# Designing a nanobody against RPUSD3

The target is human RPUSD3, a mitochondrial mRNA pseudouridine synthase.

Target sequence: LGVRPVPEDAGFGTEARHQRQPRGSCQRSGPLGDQPFAGLLPKNLSREELVDALRAAVVDRKGPLVTLNKPQGLPVTGKPGELTLFSVLPELSQSLGLREQELQVVRASGKESSGLVLLSSCPQTASRLQKYFTHARRAQRPTATYCAVTDGIPAASEGKIQAALKLEHIDGVNLTVPVKAPSRKDILEGVKKTLSHFRVVATGSGCALVQLQPLTVFSSQLQVHMVLQLCPVLGDHMYSARVGTVLGQRFLLPAENNKPQRQVLDEALLRRLHLTPSQAAQLPLHLHLHRLLLPGTRARDTPVELLAPLPPYFSRTLQCLGLRLQ

Starting nanobody sequence: EVQLVESGGGLVKPGGSLRLSCAASGFTFSNWAAAWFRQAPGKEREFVSAISWSGSTYYADSVKGRFTISRDNAKNSLYLQMNSLRAEDTAVYYCAATPGYEDFYSSHEYDYWGQGTLVTVSS

The two are predicted to dock like this:
Amino acid sequence: LGVRPVPEDAGFGTEARHQRQPRGSCQRSGPLGDQPFAGLLPKNLSREELVDALRAAVVDRKGPLVTLNKPQGLPVTGKPGELTLFSVLPELSQSLGLREQELQVVRASGKESSGLVLLSSCPQTASRLQKYFTHARRAQRPTATYCAVTDGIPAASEGKIQAALKLEHIDGVNLTVPVKAPSRKDILEGVKKTLSHFRVVATGSGCALVQLQPLTVFSSQLQVHMVLQLCPVLGDHMYSARVGTVLGQRFLLPAENNKPQRQVLDEALLRRLHLTPSQAAQLPLHLHLHRLLLPGTRARDTPVELLAPLPPYFSRTLQCLGLRLQ
Amino acid sequence: EVQLVESGGGLVKPGGSLRLSCAASGFTFSNWAAAWFRQAPGKEREFVSAISWSGSTYYADSVKGRFTISRDNAKNSLYLQMNSLRAEDTAVYYCAATPGYEDFYSSHEYDYWGQGTLVTVSS
Repeated sequence: LGVRPVPEDAGFGTEARHQRQPRGSCQRSGPLGDQPFAGLLPKNLSREELVDALRAAVVDRKGPLVTLNKPQGLPVTGKPGELTLFSVLPELSQSLGLREQELQVVRASGKESSGLVLLSSCPQTASRLQKYFTHARRAQRPTATYCAVTDGIPAASEGKIQAALKLEHIDGVNLTVPVKAPSRKDILEGVKKTLSHFRVVATGSGCALVQLQPLTVFSSQLQVHMVLQLCPVLGDHMYSARVGTVLGQRFLLPAENNKPQRQVLDEALLRRLHLTPSQAAQLPLHLHLHRLLLPGTRARDTPVELLAPLPPYFSRTLQCLGLRLQ
Repeated sequence: EVQLVESGGGLVKPGGSLRLSCAASGFTFSNWAAAWFRQAPGKEREFVSAISWSGSTYYADSVKGRFTISRDNAKNSLYLQMNSLRAEDTAVYYCAATPGYEDFYSSHEYDYWGQGTLVTVSS
């Protein structure tokens, strides 16, 4: 019979790890020094302008629930008098026709990230959802999925990242620092064991599109988790300097070099992104809370999915790097 | 063993003042953020105020200008000075703490909680 087997030697698992030629292209950013990235909040935004922007950022309204796609760089909380999401909730409530009902933040993307914010005009609904999220976290059942673009490709296509983290105050800045082999004493002094799951969705141009699912809550944990994978999130100007490169190999620098620095991208990546070094120093954090699972209306219903579209600068980066979500 | 014990609740007339305390033990309080939440009868728990380990303070809109949060790290204590009290401030007040957070207002961010102390504002 005329059937030939295919040589199995072609399928041996040793592959050259070369950068693949990206298939995407993108439009150039302007060189003017204004906002080169689409979808960012303007500088010097007034209170009224912020309320208008947040009203336009509503992606869903269901009963007492209001879902926003929060712009990158808007803090959720801050000092009294600072312009934050929390600070303008009364005006946002009025703008949405909720009048005297107070909006409460149920769940939000991190300070520097973009994406889903879940608000409630009903305290009972807020409390029930917060209990749901707490229970899911204790059961190690993820409810939130972030998308990130990373500078570097994780060695594994999926996995878990476990790290003990603490906050340290260094030169007037609160920084998240990993702790090796924490003792029970360390835990009581404020070290917290953290966990996230990750999955690489696409790779291109030495970068990855990564889904991240946190199972713990800690300041900047996803950024530091990706630094620990030697694959800093694109636009991470707080922690990316902890990844050093010598002779083409990446390694972790000691956390004692903790001063935040503007992220430095290599020339090939700058060319792929069509950015000058000055523009790259203004790169927004590419960390976006894309999906959130809520409990169904009835106890036995399947979870309801909320989605926030990727910001325009995020989509541009994907196009430049030849990456696709899906 | 981490413990948070609230005290200082009681009955007070509208317009009056009250000071709540929260004694912390079993952890290094000075390294942690702390907050007050409250739960009115028949209602759900809501954010009142928070203070970071570096001393930055945050308040719900309904209490701004009337309540002051503070901490004394030497005594491992958290305080809430409540002035110009109103009937709607009637609630059980809870102390909460966490070593790390993104958002001060969310109960999701706090790992440890006290048992609560009742504040009643009534004529």

The site includes a helical face bearing S127, Q130, K131, T134, R137 and R138, the stretch from I187 to K192, a strand patch around L167, and loops around G78 and S219. Numbering is sequential along each chain and follows no antibody scheme.

All structures and binding changes here are computed, and none is confirmed by measurement. Each candidate adds binder mutations to the baseline, the best design so far.

## 1. Positions 32 and 64

Q: Is predicted binding diminished with W to Y at position 32 and K to E at position 64?

A: Yes, greatly. Binder W32, in CDR1, rests against target G190, while framework K64 has no lasting contact. The candidate cannot be placed reliably on the target, so contacts cannot explain the loss. The starting design remains the baseline.

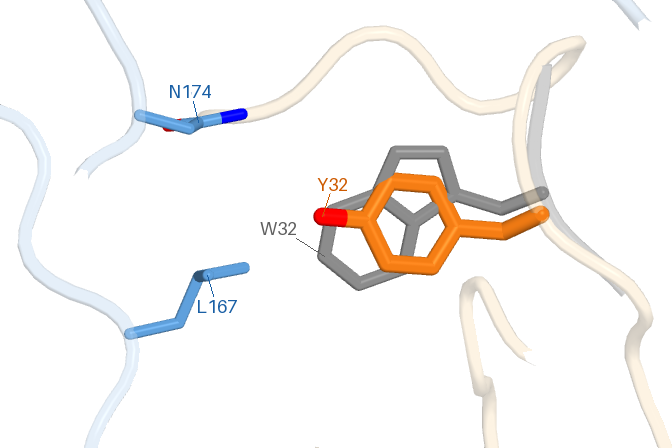
W to Y at position 32, with the old binder overlaid on the new pose, shows the old side chain in gray, the new in orange, and target L167 and N174 in blue. Here and below, any dashes link polar atoms that lie close in one sampled model; the discussion ignores those that don't recur across predictions.

## 2. Positions 28 and 107

Q: Do T to V at position 28 and S to Y at position 107 weaken the modelled interaction?

A: No, it is essentially unaffected. In CDR1, V28 keeps threonine's contact with target E189 and its backbone hydrogen bond to target L188, which needs no side-chain hydroxyl. In CDR3, position 107 trades a faint touch on target Q130 for packing against K131, and binder H108 gains contacts with target T134 and R137. These bring no clear benefit, and the baseline stays.

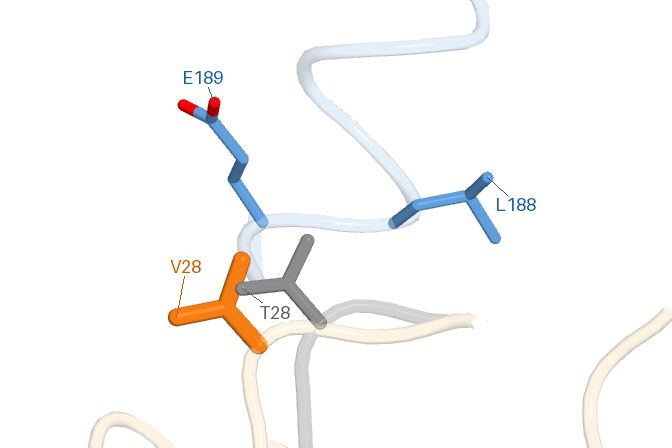
T to V at position 28 is shown beside target L188 and E189.

## 3. Positions 32 and 103

Q: Do W to Y at position 32 and D to T at position 103 raise, lower or preserve predicted binding?

A: They lower it. In the baseline, binder W32 meets target G190 and CDR3's D103 meets target V76. The candidate's pose is too uncertain to reveal a cause, and neither mutation is kept.

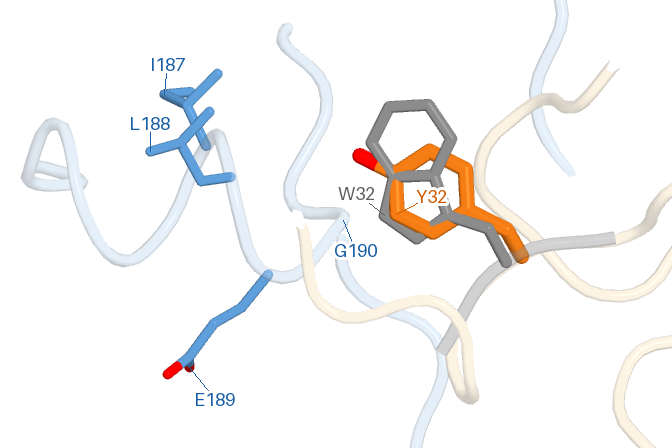
W to Y at position 32 is shown beside target I187 through G190.

## 4. Positions 32 and 56

Q: Is predicted binding diminished with W to Y at position 32 and S to D at position 56?

A: No, it is enhanced. Binder Y32 still lies against target G190 and adds a hydrogen bond to the backbone of I187, a role suited to its hydroxyl. In CDR2, D56 settles against target K79, which serine only grazes, plausibly helped by their opposite charges. Binder H108 also gains contact with target T134.

Y32 appears in candidates 1 and 3 too, so its accompanying mutation evidently matters. Both mutations enter the baseline.

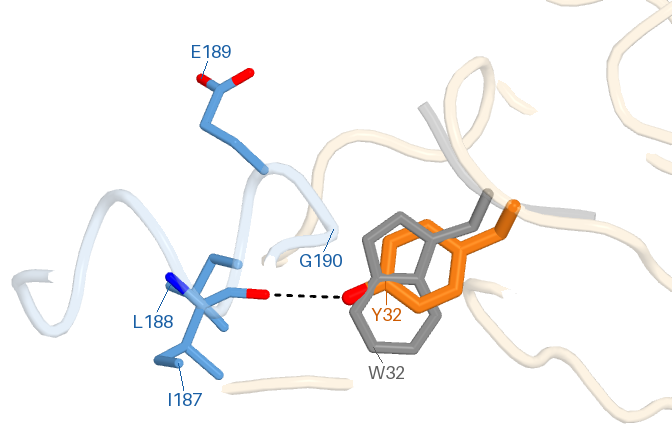
W to Y at position 32 is shown with target I187, L188, E189 and G190.

## 5. Positions 56 and 106

Q: Do D to S at position 56 and S to G at position 106 weaken the modelled interaction?

A: Yes, severely. Binder S56 only brushes target K79, and G106 in CDR3 gives up serine's packing against target Q130. Binder H108 also loses target Q130 and K131. Flexible glycine may loosen the loop, though this pair alone cannot assign the blame. The baseline stands.

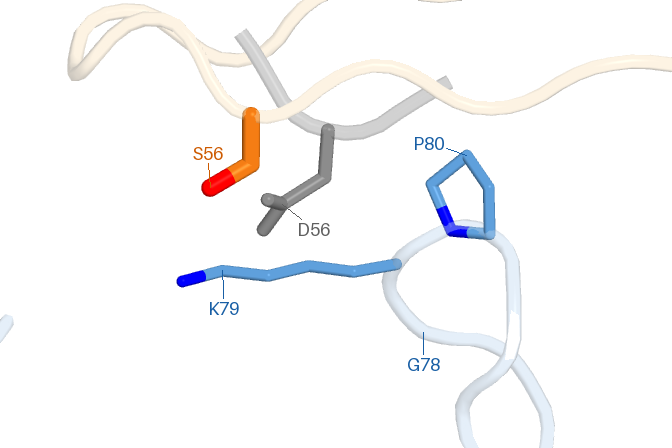
D to S at position 56 is shown beside target G78, K79 and P80.

## 6. Positions 33 and 56

Q: Do A to V at position 33 and D to S at position 56 raise, lower or preserve predicted binding?

A: They raise it. Neither alanine nor valine at this CDR1 position holds a target contact, and S56 retreats to light touches on target G78 and K79. The gains lie in CDR3, where H108 makes a backbone hydrogen bond to target R138 and E109 leaves target V217 to hydrogen-bond with T134. Framework E44 loses a salt bridge to target K131.

Valine may act indirectly by bracing the loops. Since S56 is tolerated here, G106 becomes the likelier culprit in candidate 5. The baseline now carries Y32 and V33, with serine restored at 56.

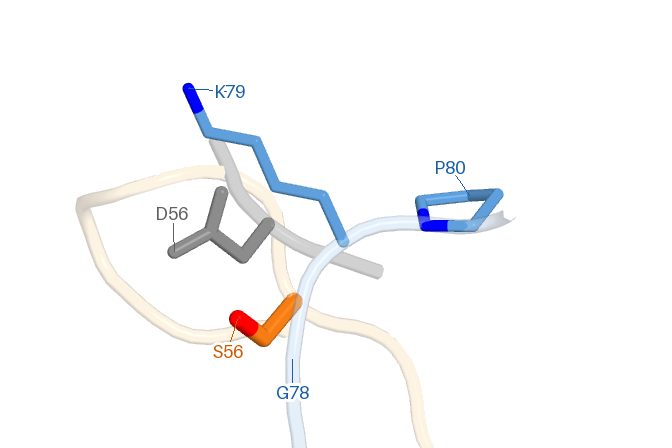
D to S at position 56 is shown with target G78 through P80.

## 7. Positions 33 and 103

Q: Is predicted binding diminished with V to A at position 33 and D to L at position 103?

A: Yes, sharply. In the baseline, V33 has no stable target contact and D103 just reaches target T134 and R137. No dependable pose emerges for the candidate, so the cause stays open. Both replacements of D103 accompany losses, but neither comes alone. The baseline is unchanged.

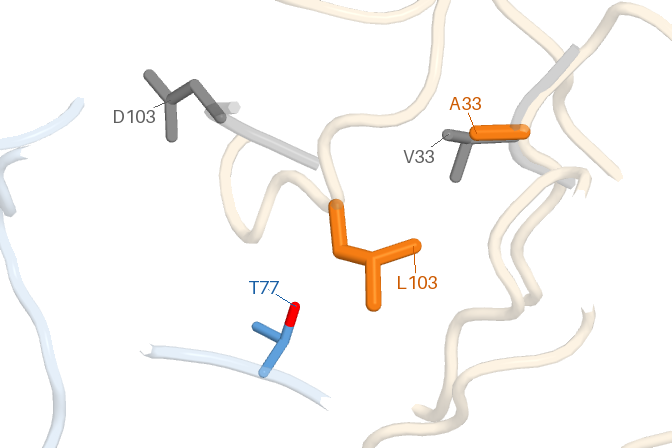
D to L at position 103 and V to A at position 33 are shown with target T77, the old binder overlaid on the new pose.

## 8. Position 31

Q: Does N to H at position 31 weaken the modelled interaction?

A: Yes, greatly. N31, in CDR1, hydrogen-bonds to the backbone of target E189. A bulkier histidine ring may be unable to reproduce the amide's geometry, although the candidate's placement is too uncertain to confirm this. N31 stays.

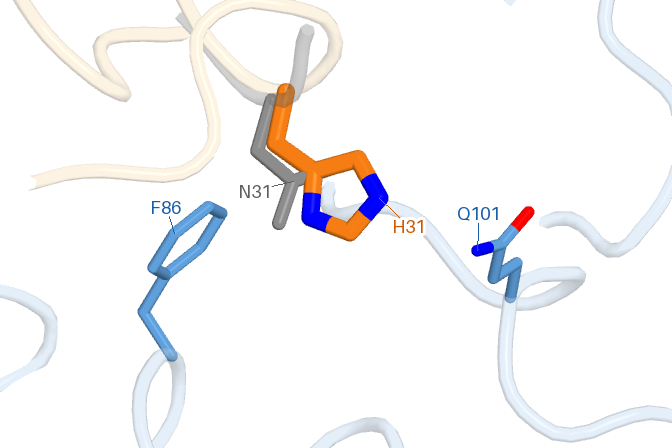
N to H at position 31 is shown with target F86 and Q101, the old binder overlaid on the new pose.

## 9. Positions 101 and 108

Q: Do Y to L at position 101 and H to F at position 108 raise, lower or preserve predicted binding?

A: They raise it. CDR3 position 101 remains peripheral, grazing target V217 instead of S219. Binder F108 keeps histidine's contacts with target K131, T134 and R138 and extends across S127 and Q130. A nonpolar ring can lie on the carbon portions of these polar side chains, making F108 the plausible contributor, though it is not tested alone. Both mutations join the baseline.

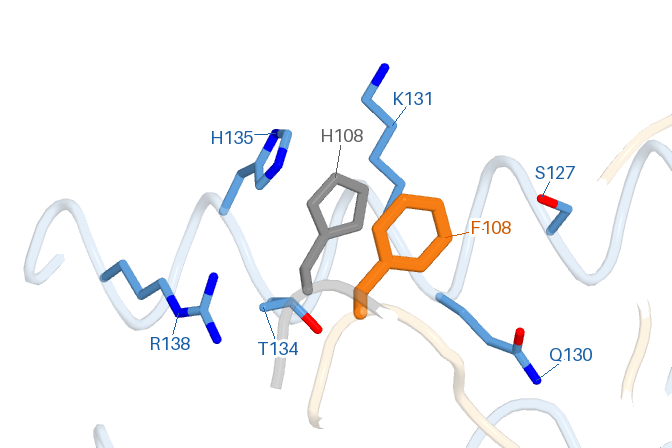
H to F at position 108 is shown with target S127, Q130, K131, T134, H135 and R138.

## 10. Positions 26, 53 and 108

Q: Is predicted binding diminished with G to F at position 26, W to N at position 53 and F to L at position 108?

A: Yes, heavily. In CDR2, W53 spans target L167, E168, H169 and N174, whereas the small asparagine scarcely reaches L167. In CDR1, F26 skims target L188 as glycine does, but binder F27 and T28 lose their hold on that residue. Binder L108 keeps most of the helix contacts, losing target S127.

New contacts, including a salt bridge from binder E44 to target K131, do not compensate. Losing the broad tryptophan ring probably matters, but any of the three mutations could contribute. None is kept.

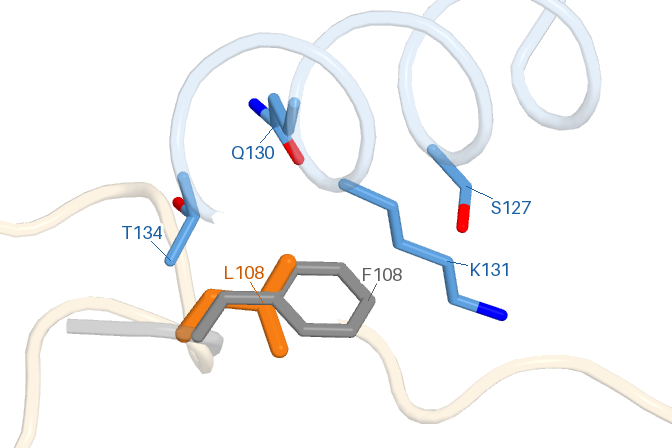
F to L at position 108 is shown with target S127, Q130, K131 and T134.

## 11. Position 106

Q: Does S to D at position 106 weaken the modelled interaction?

A: Yes, by a wide margin. Binder S106 nestles against target Q130, while aspartate only brushes Q130 and R137. Binder F108 loses its backbone hydrogen bond to target R138, and binder Y32 loses target L188, although binder E44 and E109 regain contacts. A charged group seems to fit poorly here, even with an arginine nearby. S106 stays.

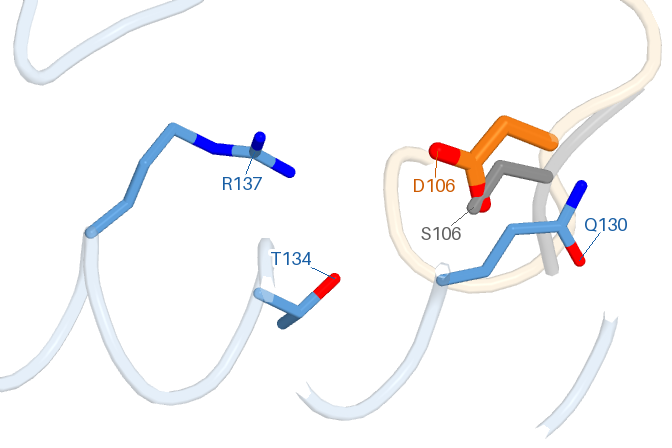
S to D at position 106 is shown beside target Q130, T134 and R137.

## 12. Position 102

Q: Does E to D at position 102 raise, lower or preserve predicted binding?

A: It preserves it. In CDR3, E102 lies against target F218 and S219 and hydrogen-bonds to the backbone of S220. The shorter aspartate bonds to S219 instead, while binder W53 trades some packing for hydrogen bonds to target H169 and N174. The exchanges appear to balance, and the baseline keeps E102.

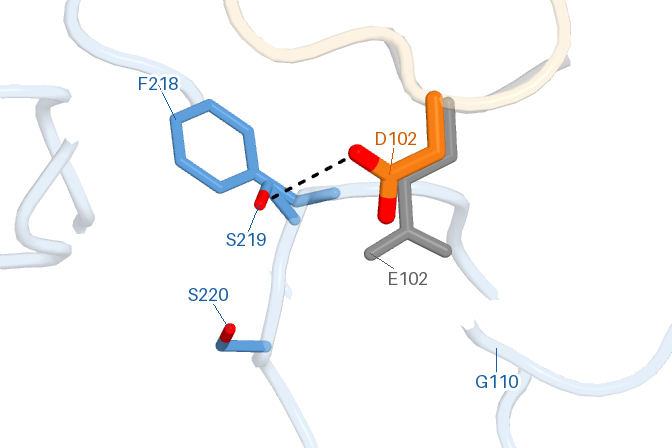
E to D at position 102 is shown with target G110, F218, S219 and S220.

## 13. Positions 33, 101 and 108

Q: Is predicted binding diminished with V to A at position 33, L to Y at position 101 and F to Y at position 108?

A: Yes, slightly. Binder A33 makes no lasting contact, and Y101 rests more fully on target V217 than leucine does. Binder Y108 keeps the ring's place on the helix, now hydrogen-bonding to target S127. Binder E102 loses its bond to target S220. The small loss cannot be traced to one mutation, and the baseline holds.

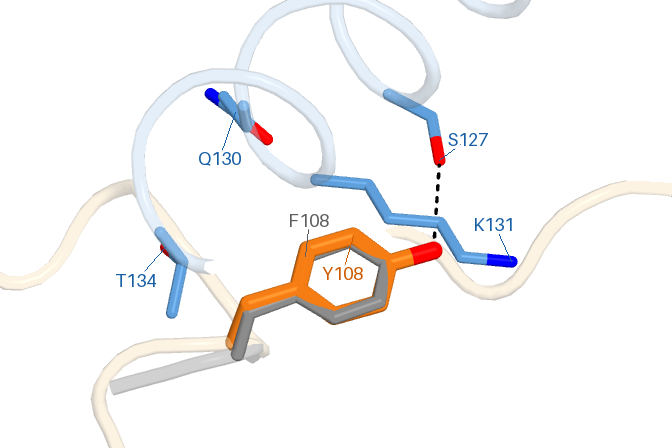
F to Y at position 108 is shown with target S127, Q130, K131 and T134.

## 14. Positions 33, 101 and 108 again

Q: Do V to A at position 33, L to Y at position 101 and F to W at position 108 weaken the modelled interaction?

A: Yes, greatly. Binder A33 and Y101 make little or no contact. Binder W108 leaves target S127, K131 and T134 to lie against R107, Q130 and V217, and binder Y32, F104 and S106 lose packing. Only position 108 differs from candidate 13, so tryptophan accounts for the further drop, probably because its double ring is too large for this spot. The baseline stays.

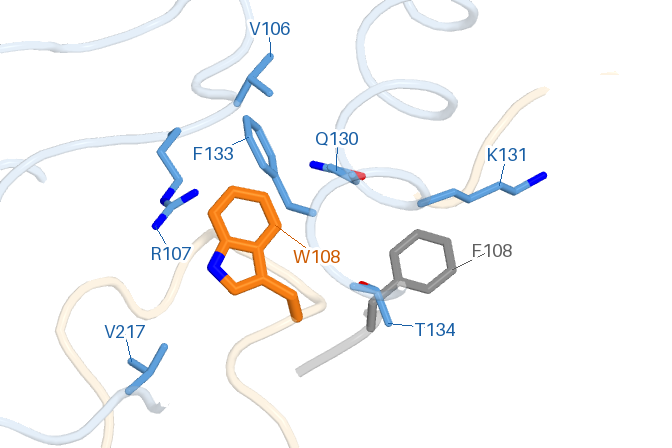
F to W at position 108 is shown with target residues including R107, Q130, K131, T134 and V217.

## What the target wants

The best design is candidate 9, carrying Y32, V33, L101 and F108. It is predicted to bind far better than the start, with moderate confidence in its interface.

Final sequence: EVQLVESGGGLVKPGGSLRLSCAASGFTFSNYVAAWFRQAPGKEREFVSAISWSGSTYYADSVKGRFTISRDNAKNSLYLQMNSLRAEDTAVYYCAATPGLEDFYSSFEYDYWGQGTLVTVSS

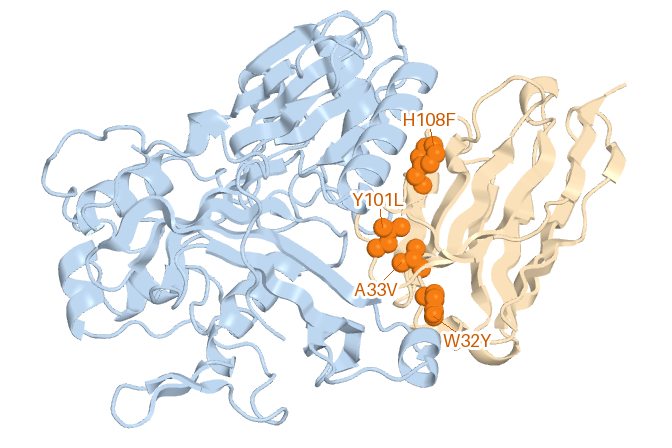
The final complex shows the target in pale blue and the binder in pale orange, with side chains that differ from the start as orange spheres.

Along target I187 to G190, the predictions favor hydrogen bonds to the backbone, made by binder T28, N31 and Y32. Valine appears acceptable at binder position 28 and may offer indirect support at 33. They also favor a broad aromatic at 53 for the strand patch, a single aromatic ring at 108 for the helix, and serine at 106 beside target Q130.

Acidic binder residues complete the modelled interface: E109 pairs with target R137, D111 pairs with target K192, and either acid serves at 102. The predictions argue against histidine at 31, aspartate at 106 and tryptophan at 108. Less certainly, because these mutations come with others, they also discourage glycine at 106, shrinking W53 and replacing D103.